Q: The target is an integron gene cassette protein from Alteromonadaceae: MTERKLINELTNVCEAFKTQGNGFIWLTHQGHWRSPDVVAVFTTERQRNNALSDGWDEAFITQVTIALESIKSTPNSIRFDSEEACDKQSQGDWEKHLSKPLYH

The starting binder is a nanobody: EVQLVESGGGVVQPGRSLRLSCAASGFTLSDRVMHWVRQAPGKGLEWIGNIGRKGKTNYNPSLKSLVTISRDDSTNTLYLQMNSLRAEDTAIYYCARRRRPGSPTPLGYWGKGTLVTVSS

Co-folded model of the target and the binder:
């Protein structure tokens, strides 16, 4: 029902934040649309760490939370990852890499 | 005790600029990511932007060209500069801080707000 609305809202946030040139390149979600787990992905760990040290993470979290509020959704978690970490830890396999978030 | 006090609101004509202040006590501003948020009458909250611990700013893309956030560490004061004000910028403006970093929970510490009315 509102899975499509969730995708639309997250796509809008993703496109807005991709323009900042800080290494953020895509996002994905898992779980139920009313309480999704959202993962924001950077190219490198250095770019991810820089973004987290300068408040980009709180900007992203705030915008996702507001966007989901409009469709009566609340994020269950918002995490930050990178292609570099996935390559190192999961051989570039994002399905494998993301299969572990339930243990956090 | 953490306290945030906004000031600088008032009635301004469209097209003018206004600078809001947020005086912080009970913590050092540069130890936290600080946010500006506004709420127009009868509307939900709108995030304006933030400033990170090292001074980097992040803005709501829809407002990016209209606002500037800065911080004066010597006076522990956060600022919001707003330019080319329009009637839709009429709102109560709050500075705010998260209780715990990286949580999707609401911002935990808020000021009382300062009202900006843009009216011709």
């Amino acid at each position: 029902m509102t899975e499509r609305k969730l995708i639309n809202e997250l796509t809008n946030v993703c496109e807005a934040f991709k323009t900042q040139g800080n290494g953020f390149i895509w996002l994905t979600h898992q779980g139920h649309w009313r309480s999704p787990d959202v993962v924001a992905v950077f190219t490198t760990e250095r770019q991810r760490n820089n973004a987290l040290s300068d408040g980009w993470d709180e900007a992203f979290i705030t915008q996702v939370t507001i966007a989901l509020e409009s469709i009566k959704s609340t994020p269950n978690s918002i995490r930050f990852d990178s292609e570099e970490a996935c390559d190192k830890q999961s051989q570039g396999d994002w399905e494998k890499h993301l299969s572990k978030p339930l243990y956090h | 005790e953490v306290q945030l006090v906004e000031s600088g609101g008032g009635v301004v004509q469209p097209g003018r600029s206004l600078r809001l202040s947020c005086a912080a006590s009970g913590f050092t501003l540069s130890d936290r990511v600080m946010h500006w948020v506004r709420q127009a009458p009868g509307k939900g909250l709108e995030w304006i932007g933030n400033i990170g611990r090292k001074g980097k700013t992040n803005y709501n893309p829809s407002l990016k060209s209209l606002v500037t956030i800065s911080r004066d560490d010597s006076t522990n004061t956060l600022y919001l500069q707003m330019n080319s004000l329009r009637a839709e910028d009429t709102a109560i403006y709050y500075c705010a801080r998260r209780r715990r970093p990286g949580s999707p929970t609401p911002l935990g510490y808020w000021g009382k707000g300062t009202l900006v009315t843009v009216s011709s």

Where do they meet?

A: On a mostly helical patch centred on target residues 54 to 63, including the acidic Asp54 and Glu58. The nanobody uses all three CDR loops and some framework. Numbering runs sequentially along each chain, without an antibody scheme. All structures and binding effects here are computed predictions, not laboratory measurements. Each mutant is compared with the baseline, the best design so far, and a swap is kept only if it comes out ahead.

Q: Binder Gly102, in CDR3, grazes target Glu58 and Ile61. What does G102T do?

A: The prediction is about level. Threonine finds no lasting contact, and binder Arg98 loses its salt bridge to target Glu58, at no evident cost.

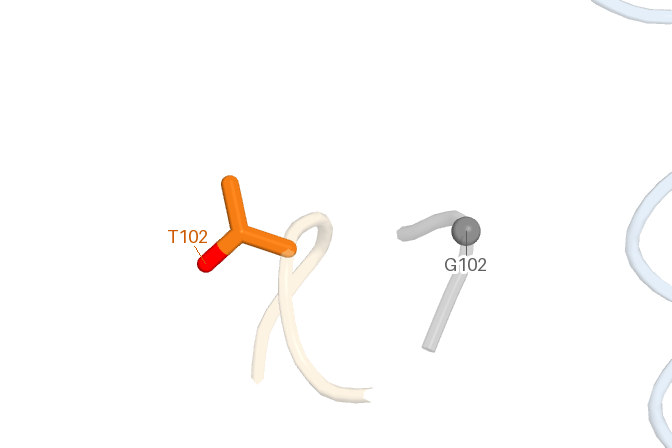
G102T, old side chain gray and new orange, with target residues, blue in other close-ups, too distant to appear. These views use one predicted model apiece and draw its polar contacts as dashes; the text counts only contacts that most of the models share.

Q: And R98E? That CDR3 arginine lies against target Glu58, forms the salt bridge and hydrogen-bonds to target Thr62.

A: It comes out far behind, with no reliable placement of the binder. Glutamate probably repels target Glu58 while giving up arginine's reach.

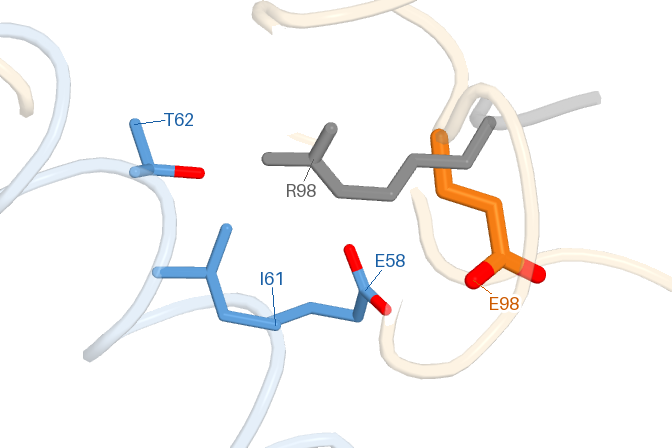
R98E beside target Glu58, Ile61 and Thr62.

Q: Binder Pro104 brushes target Ile61, Thr65, Pro75, Asn76 and Ile78. How does P104H fare?

A: It roughly ties with the baseline. Histidine rests against target Pro75 through Ile78 and hydrogen-bonds to the Asn76 backbone, so added contacts need not mean a better prediction.

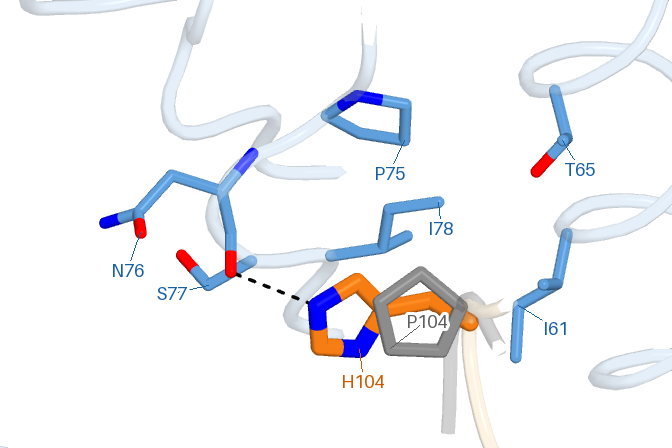
P104H with target Ile61, Thr65 and Pro75 through Ile78.

Q: What about S103W, where the binder's serine just reaches target Ile61?

A: This mutant falls behind, and its docking is uncertain. The bulky indole may be hard to accommodate in this part of CDR3.

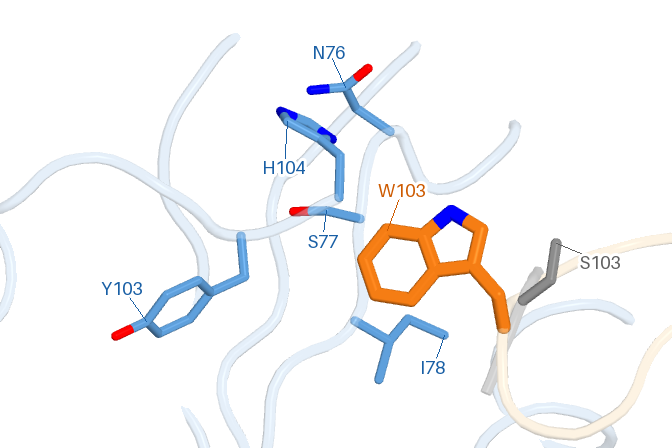
S103W with target Asn76, Ser77, Ile78, Tyr103 and His104.

Q: In CDR2, Gly52 lightly touches target Asp54. What happens with G52D?

A: The prediction puts it far behind, without a convincing complex. The position may have no room for a side chain, and an acid near target Asp54 could add repulsion.

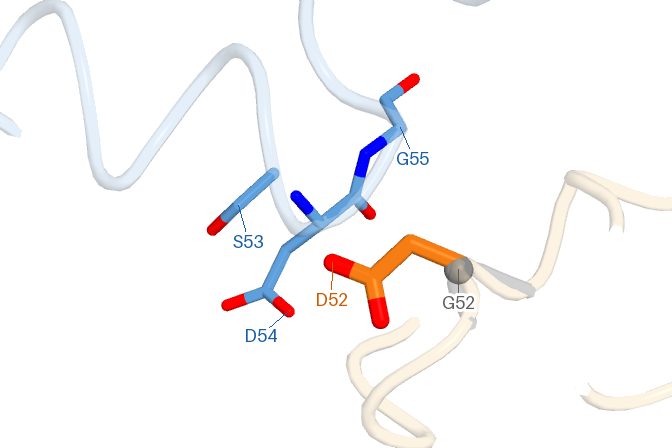
G52D overlaid on the earlier pose, by target Ser53, Asp54 and Gly55.

Q: Binder Arg53 has no consistent target contact. Does R53Y matter?

A: It comes out about even. Tyrosine finds no partner either, although the backbone of binder Gly102 gains a hydrogen bond to target Glu58.

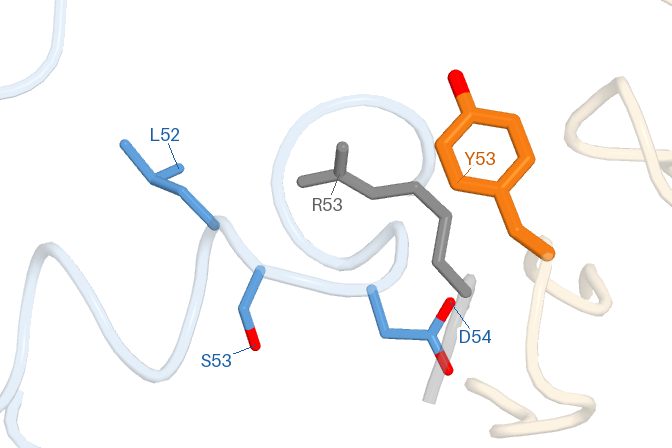
R53Y near target Leu52, Ser53 and Asp54.

Q: How about S103D, at the binder serine that skims target Ile61?

A: The ranking hardly moves. Aspartate skims the same residue, and the backbone of binder Pro104 gains a hydrogen bond to target Thr65. A small side chain seems easier to fit here than tryptophan.

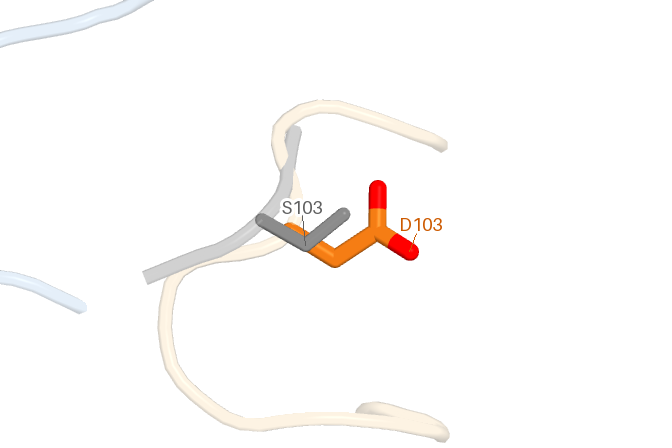
S103D, with no target residue close enough to draw.

Q: And R53K, replacing the CDR2 arginine that lacks a steady partner?

A: It comes out ahead in the prediction and becomes the baseline. The Lys53 backbone hydrogen-bonds to target Asp54, while binder Asn58 loses its bond to that residue's backbone. Since the charge is unchanged, lysine may help by letting the loop settle differently.

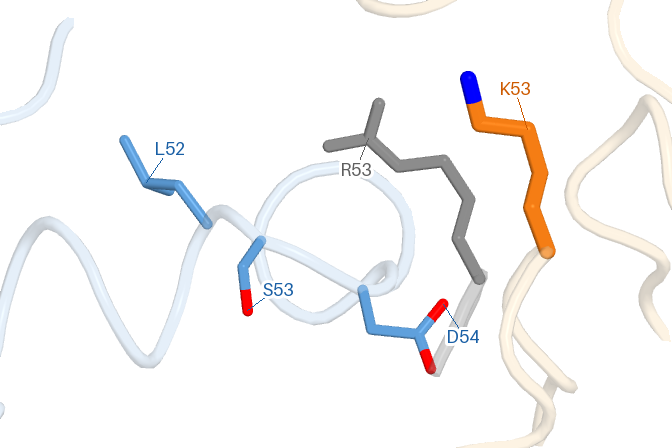
R53K near target Leu52, Ser53 and Asp54.

Q: What does G52P do to the binder glycine bordering target Asp54?

A: It lands far behind, with no dependable pose. Proline and aspartate are very different, so their shared result suggests a need for glycine's small size or backbone freedom.

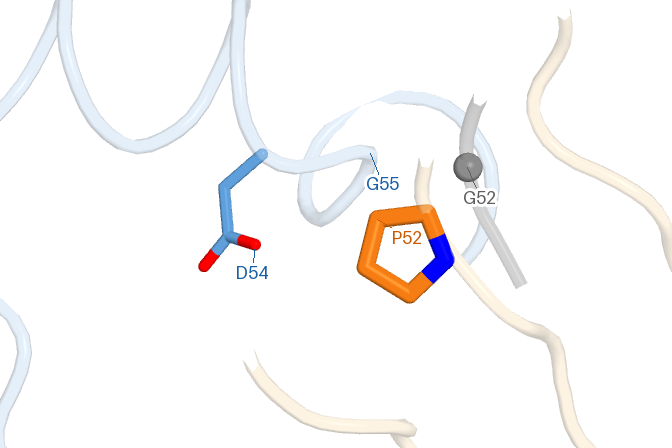
G52P beside target Asp54 and Gly55.

Q: Binder Lys54 hydrogen-bonds through its backbone to target Asp54. What follows from K54S?

A: The mutant comes out behind. Serine holds no regular contact, perhaps because lysine's positive charge helps keep this backbone near the acidic target.

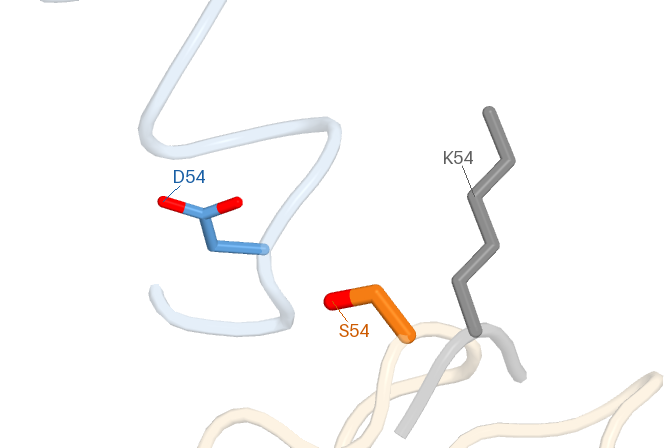
K54S with target Asp54.

Q: Leu107, in CDR3, makes glancing contact with target Thr62. What about L107S?

A: It drops far behind, and the binder cannot be placed with confidence. So light a contact hardly explains that; leucine may also support CDR3 through hydrophobic packing.

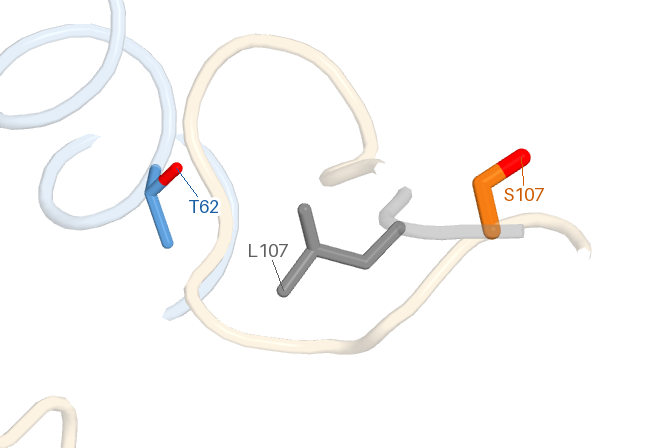
L107S overlaid on the earlier pose, by target Thr62.

Q: The binder's own Gly55 has a backbone hydrogen bond to target Asp54. How does G55Y compare?

A: It is about level. Tyrosine keeps no stable contact, which suggests that this bond is dispensable.

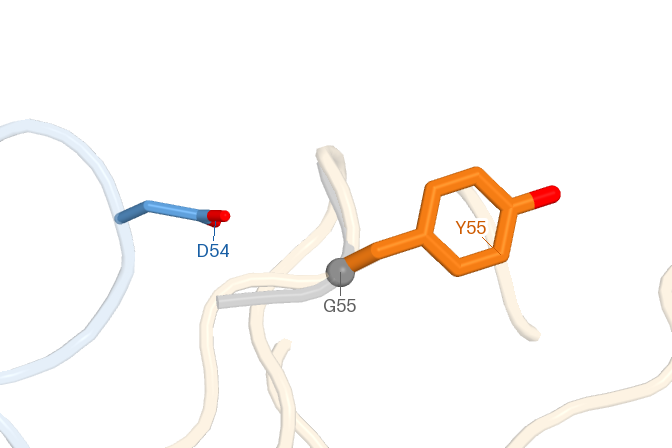
G55Y with target Asp54.

Q: Asn50, in CDR2, hydrogen-bonds to the backbone of target Gly55. What does N50R give?

A: A mutant far behind in the prediction, with no trustworthy pose. Despite the acids nearby, arginine is probably too long for the space asparagine fills.

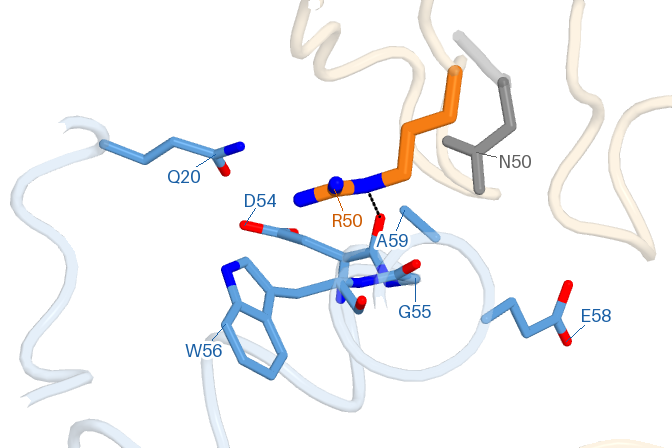
N50R among target Gln20, Asp54, Gly55, Trp56, Glu58 and Ala59.

Q: And N50K, at the same backbone-binding asparagine?

A: It also trails far behind, its placement unresolved. Both results suggest that a short, well-positioned amide matters more here than complementary charge.

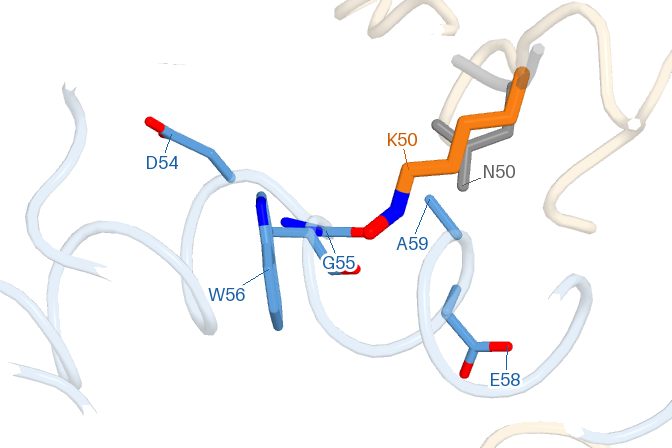
N50K among target Asp54, Gly55, Trp56, Glu58 and Ala59.

Q: What about R98E on this baseline? Binder Arg98 now lies against target Ile61 as well as engaging Glu58 and Thr62.

A: Again it comes out far behind, without a credible complex. Like charges facing each other remain a likely cause.

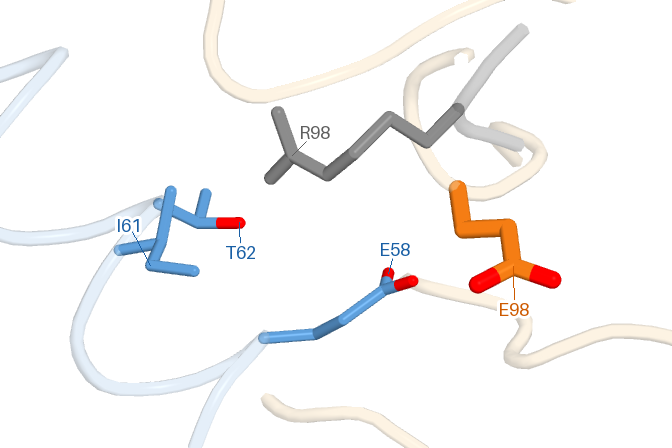
R98E overlaid on the earlier pose, by target Glu58, Ile61 and Thr62.

Q: Binder Gly102 has no persistent target contact in this baseline. What does G102D do?

A: The prediction puts it far ahead, so it joins R53K in the baseline. Aspartate makes no steady contact itself, but binder Pro106 now presses against target Glu58 and Ile61, while binder Pro104 leaves target Ile78. The gain may come from reshaping CDR3. Threonine's tie on the earlier baseline hints that simply replacing glycine is not enough.

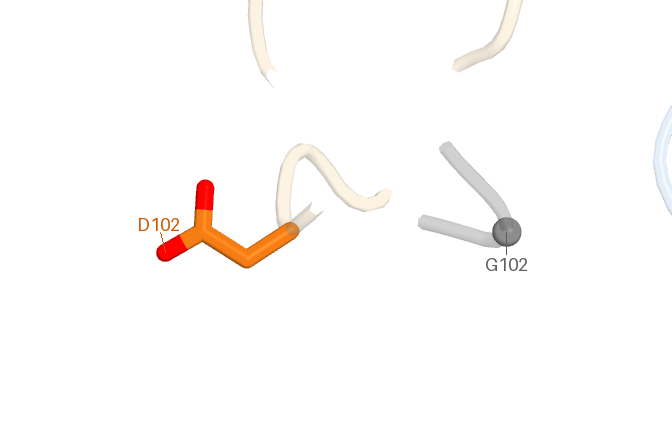
G102D with the old binder overlaid on the new pose and no target residue in range.

Q: With Asp102 in place, binder Ser103 has no regular target contact. How does S103D fare now?

A: It stays about even. This aspartate also remains unengaged, so extra negative charge on the loop seems to bring no general benefit.

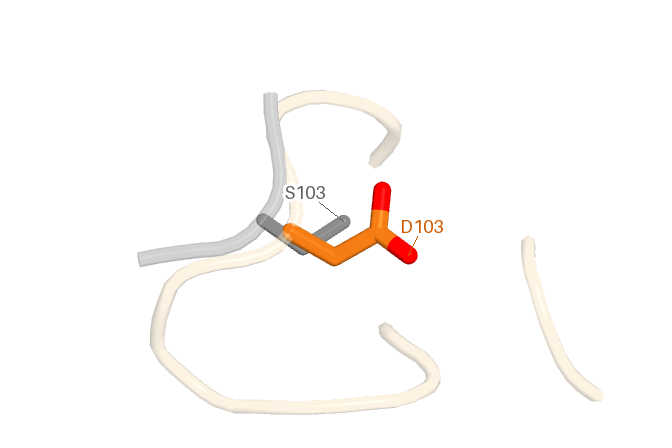
S103D, with no target residue near enough to show.

Q: Asn58, in CDR2, again hydrogen-bonds to the backbone of target Asp54 in this baseline. What about N58Y?

A: It comes out ahead and is carried forward. Tyrosine lies against target Gln20, Asp54, Gly55 and Trp56 and hydrogen-bonds to Asp54. Its ring probably covers surface that asparagine cannot reach, while still offering a polar group.

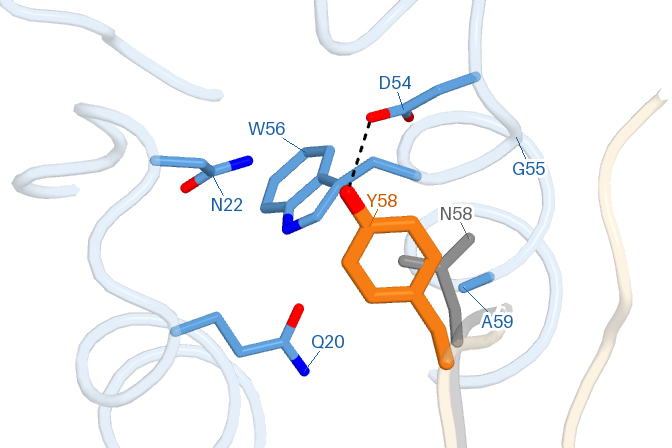
N58Y among target Gln20, Asn22, Asp54, Gly55, Trp56 and Ala59.

Q: Framework Trp47 rests on target Ala59, Thr62 and Gln63. What happens with W47L?

A: It falls far behind. The binder shifts, putting leucine against target Gln63 and Ile66. Binder His35 moves from target Glu58 to Thr62, binder Arg32 forms a salt bridge with Glu58, and binder Leu45 loses target Ile66. Tryptophan's broad ring likely holds the binder in register along the helix.

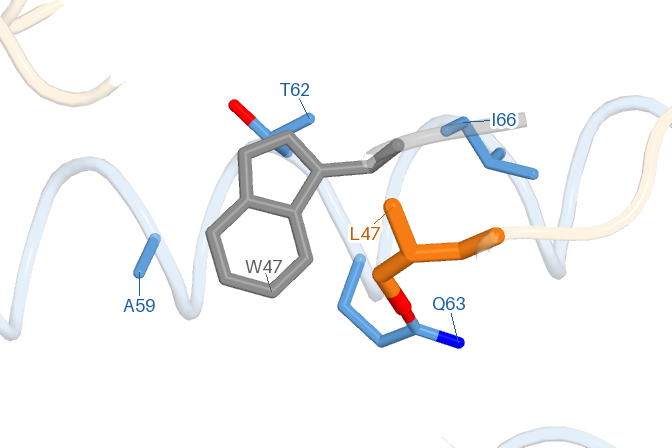
W47L with target Ala59, Thr62, Gln63 and Ile66.

Q: Which design is best overall?

A: R53K/G102D/N58Y, which comes out far ahead of the start and has a confidently predicted interface: EVQLVESGGGVVQPGRSLRLSCAASGFTLSDRVMHWVRQAPGKGLEWIGNIGKKGKTYYNPSLKSLVTISRDDSTNTLYLQMNSLRAEDTAIYYCARRRRPDSPTPLGYWGKGTLVTVSS

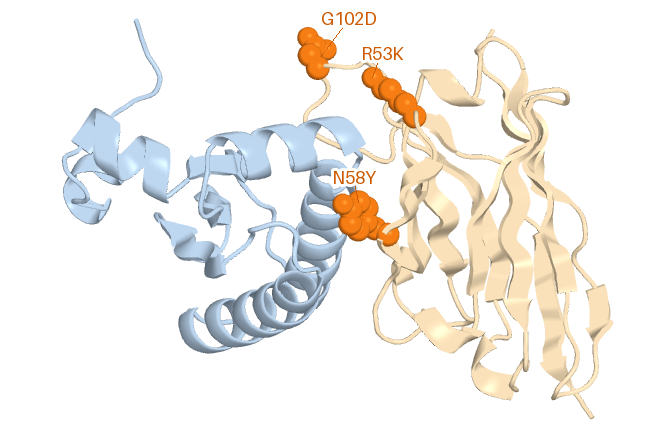
The final complex, target pale blue and binder pale orange, with side chains that differ from the start as orange spheres.

Q: What does this target want from a binder?

A: The predictions favor surrounding target Glu58 with the binder's positive Arg98, hydrogen-bonding His35 and compact, nonpolar Val33 and Pro106. They favor a broad aromatic at binder position 47 and hydrophobic Leu107, both meeting target Thr62. Around target Asp54 and Gly55, they prefer a CDR2 with the short amide of Asn50, glycine at 52, lysines at 53 and 54, and tyrosine at 58. Aspartate at binder position 102 appears to help indirectly, through loop shape.

They disfavor an acid at binder position 98, long basic side chains at 50, aspartate or proline at 52, tryptophan at 103, and trimming Trp47, Lys54 or Leu107. Although the site is acidic, positive charge seems to aid predicted binding only where it fits.